The site on this Hpt domain-containing protein posed a problem of mixed chemistry. Its helices exposed leucine and valine side chains, and a neighbouring loop offered a methionine, but glutamines and acidic residues lay right beside them. A binder had to cover the greasy surface without stranding polar groups away from water.

Target sequence: MNKGRHMASSGHAMESCGKVPASPVDLVHLERQTMGDRQLQSEVLNLLAEQARSTSLRVGSASPEERAAMAHGLKGAARGVGAFALADCADALEREPEVEQHRKRLEQAVAEFLNFLLRWEQQP

Starting nanobody (VHH): QLQLVESGGGLVQAGGSMRLSCAASRNIVKDIVGWHRQAPGKQRELVAKIRGESTSYADSVKGRFTISRDNTKNTVYLQMNSLKVEDTAVYYCAALNPPSLTQYWGQGTQVTVSS

Every structure and outcome here was computed, and none was measured in the laboratory. Numbering runs sequentially along each chain and follows no antibody scheme.

In the starting model, the binder's third variable loop, CDR3, laid L96, P98, P99 and L101 against the target's helices. Binder I32 in CDR1 and framework residues H36 and L46 gathered around target M35, while binder K49 and R51 in CDR2 formed salt bridges with target D37. Each mutant was made from, and compared with, the best binder so far, called the reference.

## Mutant 1: position 31

D31->Y outperformed the starting design in silico and was carried forward. Neither side chain at this CDR1 position made a lasting contact with the target. The edit traded a negative charge for an aromatic ring, but the contacts did not explain the gain.

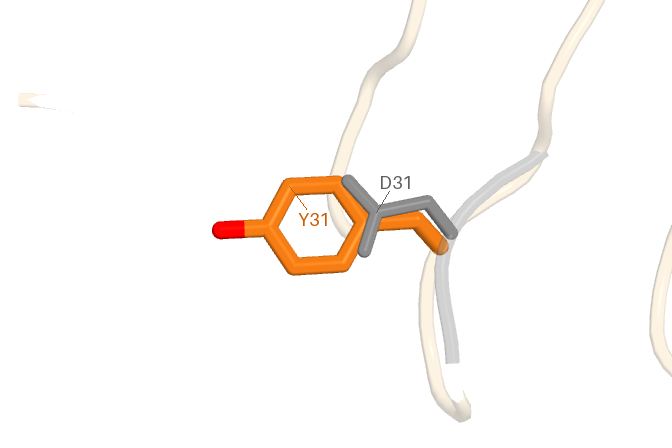
D31->Y, with the old side chain gray and the new one orange; target residues, blue in close-ups, are too distant to appear here. Each close-up shows one of several predicted models, with close polar atoms joined by dashes; a bond that most other predictions lack is treated as absent in the text.

## Mutant 2: positions 94 and 101

A94->Y/L101->S was predicted to be severely damaging. In the reference, CDR3 residue A94 only grazed target M35, whereas L101 nestled among target Q33, L40, V44, G80 and V81. The mutant could not be placed reliably on the target. Added bulk at 94, lost hydrophobic surface at 101, or both could have been responsible.

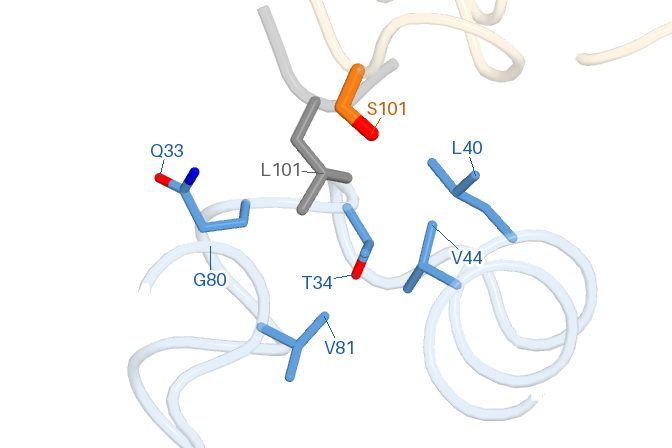
L101->S overlaid on the reference pose, near target Q33, L40, V44, G80 and V81.

## Mutant 3: position 101

L101->S alone underperformed heavily in silico. Again no dependable binding mode emerged, so this edit was enough without Y94. Serine is small and polar, and it probably left bare the largely nonpolar patch that leucine had covered.

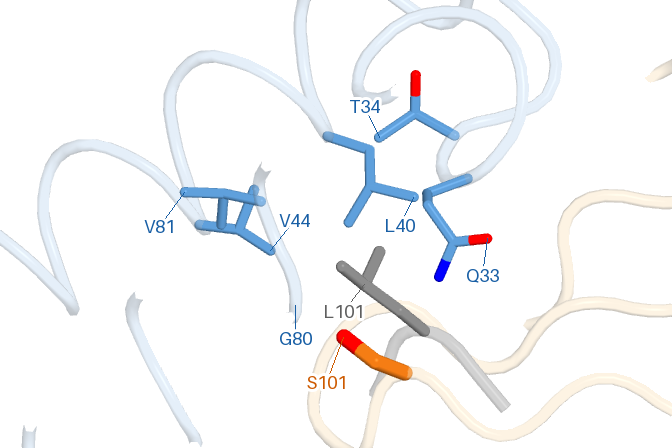
L101->S on the reference pose, beside target L40, V44 and V81.

## Mutant 4: position 99

P99->L underperformed the reference in silico. The CDR3 proline had rested against target E43 and L47, but leucine found no stable partner. Binder L101 also lost target Q33 and G80, and binder Q103 lost its hydrogen bond to the Q33 backbone. Proline restricts the backbone, so it may have held the loop in shape for its neighbours.

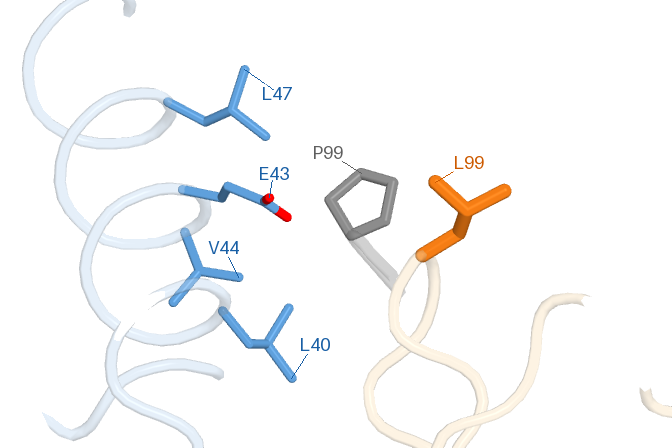
P99->L with target L40, E43, V44 and L47.

## Mutant 5: position 28

I28->T was predicted to be damaging. Neither residue at this CDR1 position engaged the target consistently, yet binder P99 lost target L47 and binder L101 lost target Q33. The effect was presumably indirect, perhaps through looser packing within the nanobody.

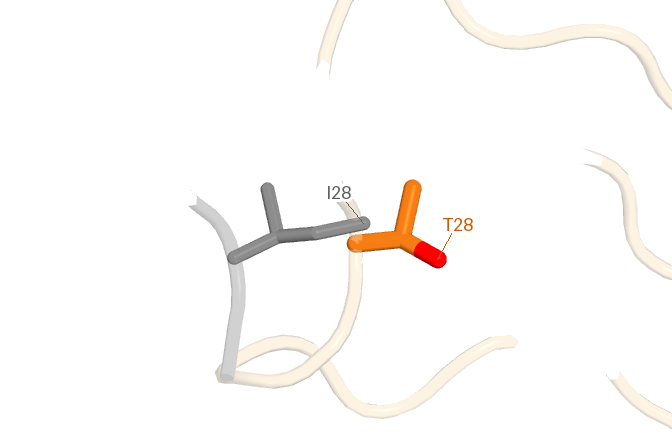
I28->T, with no target residue near enough to draw.

## Mutant 6: position 98

With P98->N, the binder underperformed in silico. Asparagine still lay against target L40, as proline had, but binder L101 lost touch with target G80. A more flexible CDR3 may have seated that leucine less well.

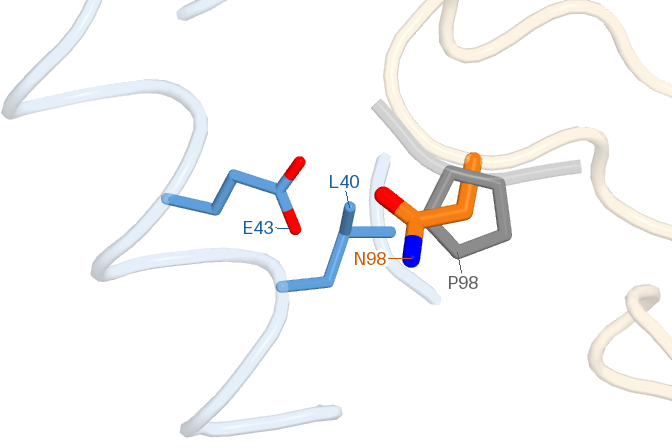
P98->N beside target L40 and E43.

## Mutant 7: position 94

The prediction for A94->D was severe damage. Alanine had only brushed target M35, yet with aspartate the complex had no trustworthy arrangement. The base of CDR3 may have had little room for a larger side chain, particularly one whose charge needed water.

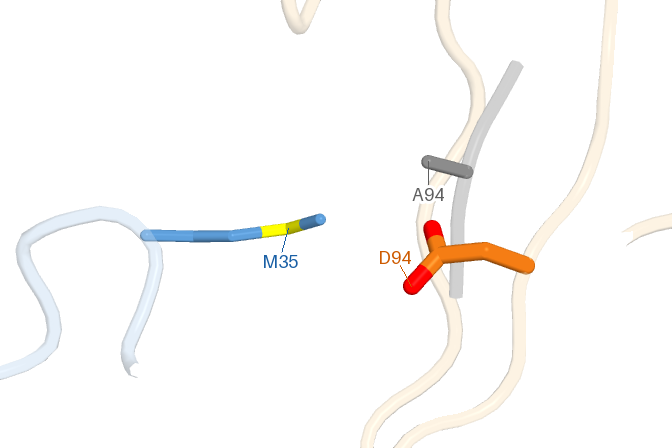
A94->D beside target M35.

## Mutant 8: positions 95 and 99

A95->L/P99->Y underperformed by a wide margin in silico. Leucine at 95, like alanine, scarcely reached target M35. Tyrosine at 99 gave up target E43 and L47, and binder L101 and Q103 lost the same contacts as with P99->L. That pattern pointed to the missing proline, although the larger penalty could not be assigned to either edit.

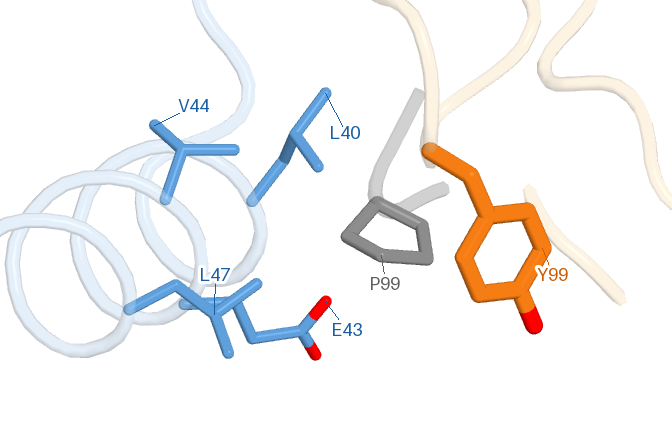
P99->Y with target L40, E43, V44 and L47.

## Mutant 9: positions 32 and 51

I32->R/R51->Y was predicted to be highly damaging. Binder I32 had touched target M35, D37 and L40, while R51 had met target Q39 and paired with D37. The mutant's placement was uncertain. One edit put a charge beside nonpolar residues and the other removed a salt bridge, so either was a plausible cause.

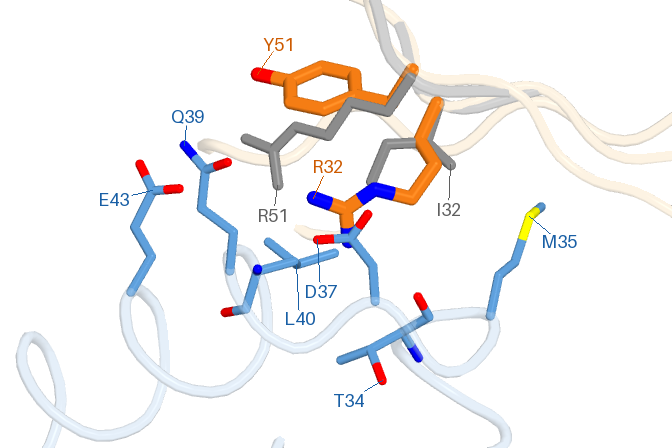
I32->R/R51->Y on the reference pose, near target M35, D37, Q39 and L40.

## Mutant 10: position 95

A95->E greatly underperformed the reference in silico. Both side chains made only glancing contact with target M35, so the interface offered no explanation. A carboxylate at the foot of CDR3 might have disturbed the binder's own packing.

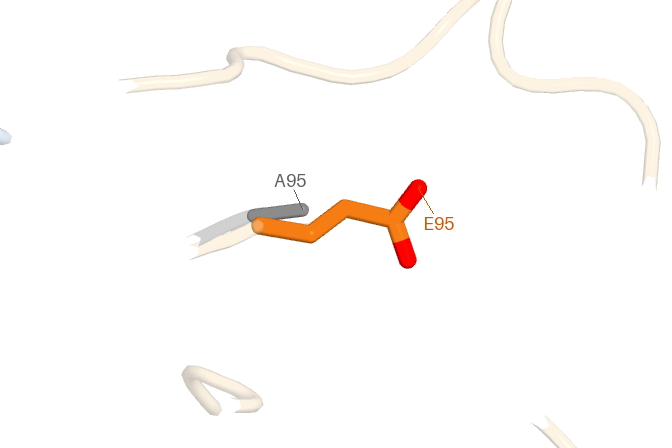
A95->E, with the old binder laid onto the new pose and no target residue in range.

## Mutant 11: position 101

L101->H was predicted to do serious damage. Leucine's fit against target L40, V44 and V81 gave way to an unreliable model of the complex. Histidine retained much more bulk than serine, suggesting that a flat, polar ring could not replace an aliphatic branch through size alone.

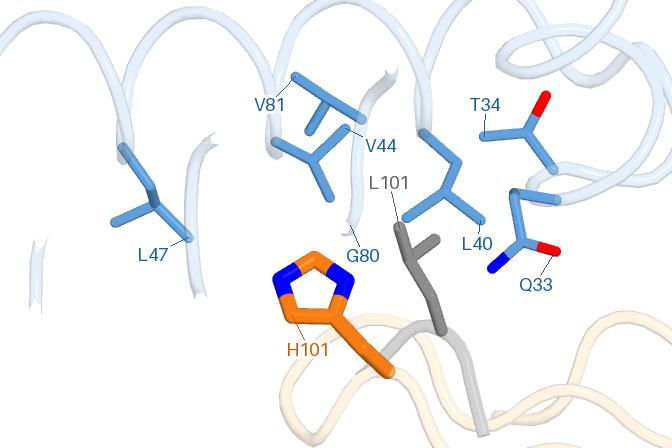
L101->H on the reference pose, among target Q33, L40, V44, L47 and V81.

## Mutant 12: positions 29 and 32

V29->I/I32->L was predicted to be advantageous, and both CDR1 edits joined Y31 in the reference. Position 29 had no persistent target contact before or after. Binder L32 kept target M35 and D37 but not L40, while binder L96 lost target T34 and L101 lost target G80. These losses did not explain the improvement, and neither edit could be credited separately.

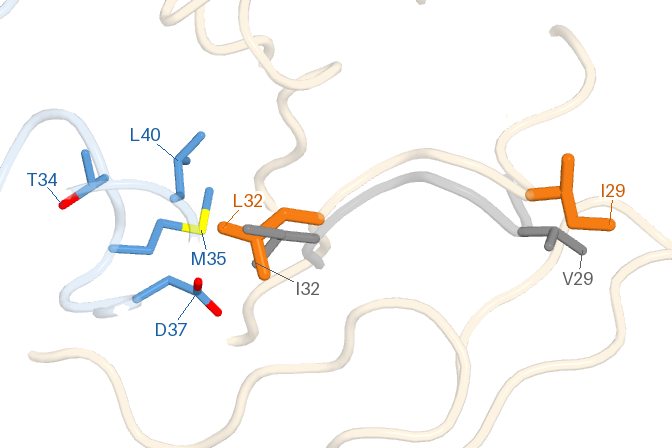
V29->I/I32->L with target T34, M35, D37 and L40.

## Mutant 13: positions 49 and 101

K49->Q/L101->W underperformed drastically in silico. Binder K49 had touched target M35 and formed a salt bridge with D37, and L101 had covered target Q33, L40 and V44. No convincing pose remained. Glutamine lacked the charge and tryptophan may have been too large, but their effects were not separated.

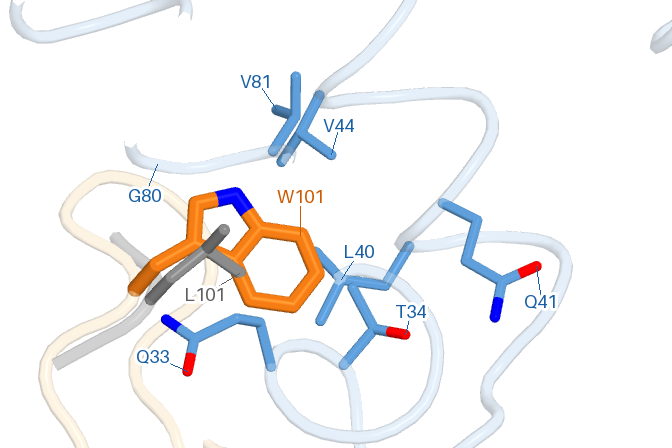
L101->W on the reference pose, near target Q33, L40, Q41 and V44.

## Mutant 14: positions 28 and 32

I28->V/L32->I was predicted to be strongly damaging. Position 28 still had no regular target partner. The restored I32 kept target D37 but exchanged M35 for L40, and binder L96 regained target T34. Isoleucine branches closer to the backbone than leucine and may have fitted less well here, though shortening residue 28 could also have mattered.

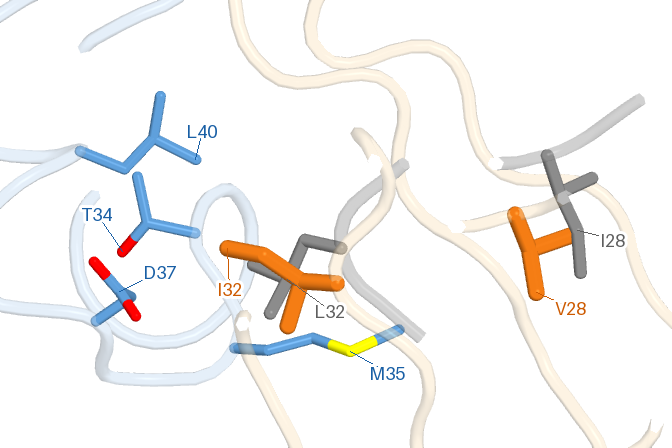
I28->V/L32->I with target T34, M35, D37 and L40.

## Mutant 15: position 100

S100->T underperformed in silico. Neither side chain held a target contact. Although binder L96 gained target T34, binder L46 lost target M35, P99 lost target L47, and Q103 lost its hydrogen bond to target Q33. The extra methyl group may have altered CDR3's shape and shifted the binder.

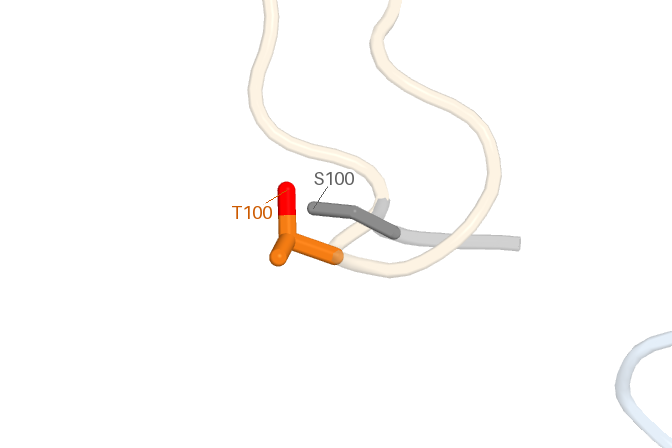
S100->T, with no target residue close enough to show.

## Mutant 16: position 96

L96->T outperformed the reference in silico and was kept. Leucine had leaned on target L40, whereas threonine hydrogen-bonded to the backbone of target Q33. The backbone of binder L101 gained a hydrogen bond to Q33 too. Binder L32 picked up target T34 and L40 while losing D37, and binder P99 lost target L47. A smaller, polar residue apparently let CDR3 settle against the target's exposed backbone.

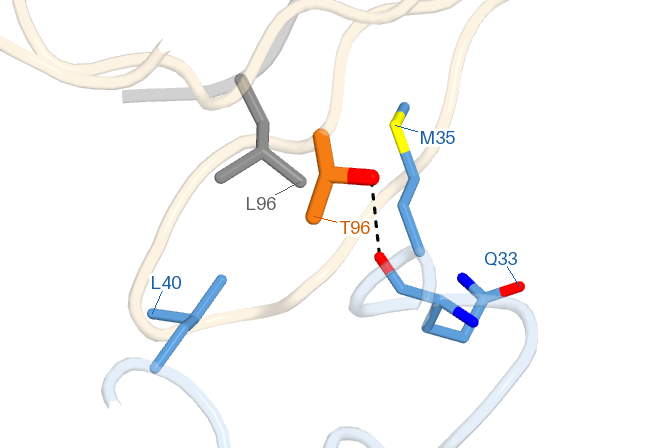
L96->T with target Q33, M35 and L40.

## Mutant 17: position 101

L101->N was predicted to be very damaging. Leucine had by now contacted target Q33, T34, L40, V44, G80 and V81, and with asparagine no reliable pose was found. The two are similar in size, so polarity was the likely problem, as with serine and histidine.

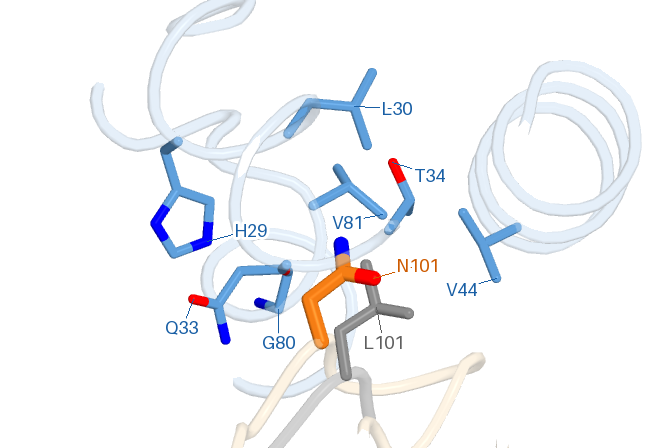
L101->N on the reference pose, near target L30, Q33, T34, V44 and V81.

## Mutant 18: positions 32 and 96

L32->I/T96->L underperformed sharply in silico. Binder I32 traded target T34 and M35 for D37, and L96 touched target M35 and L40 instead of bonding to Q33. Hydrogen bonds from binder K49 to target M35 and from binder L101 to target Q33 also vanished. Regained contacts, including binder R51's salt bridge with target D37, seemingly could not compensate, though each edit's share was unresolved.

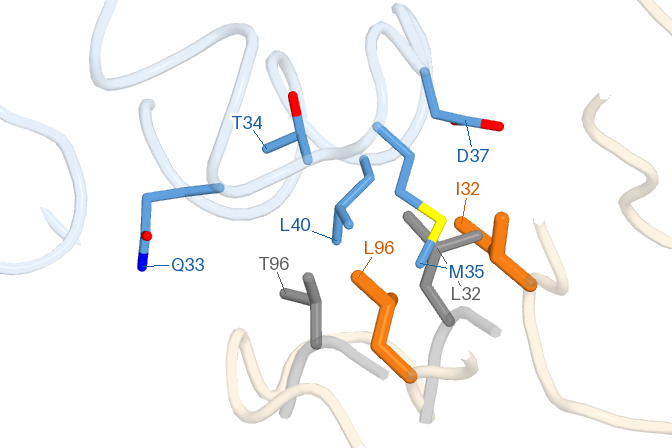
L32->I/T96->L with target Q33, T34, M35, D37 and L40.

## The final design and its site

The best design was mutant 16, carrying V29->I/D31->Y/I32->L/L96->T. It far outperformed the start in silico, and its interface was predicted with confidence.

Final sequence: QLQLVESGGGLVQAGGSMRLSCAASRNIIKYLVGWHRQAPGKQRELVAKIRGESTSYADSVKGRFTISRDNTKNTVYLQMNSLKVEDTAVYYCAATNPPSLTQYWGQGTQVTVSS

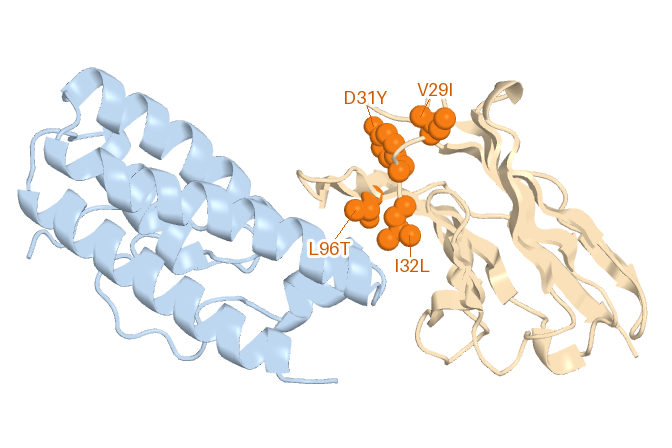
The final complex, with the target pale blue, the binder pale orange and side chains that differ from the start as orange spheres.

The predictions favored a medium-sized aliphatic side chain at binder position 101, where leucine covered the patch around target L40, V44 and V81. Beside it they favored hydrogen-bonding groups, with binder T96 and Q103 reaching the backbone of target Q33, and Q103 also that of target R32. Binder L32, H36 and L46 enclosed target M35. Positive residues met the acidic rim, binder K49 pairing with target D37 and R51 with target E43, although positions 32, 49 and 51 were never edited alone.

Behind those contacts, the predictions favored prolines at binder positions 98 and 99, alanines at 94 and 95, serine at 100, isoleucine at 28 and tyrosine at 31. They argued against polar replacements at 101, acidic residues at the base of CDR3, and treating a position as free to change simply because it hardly touched the target.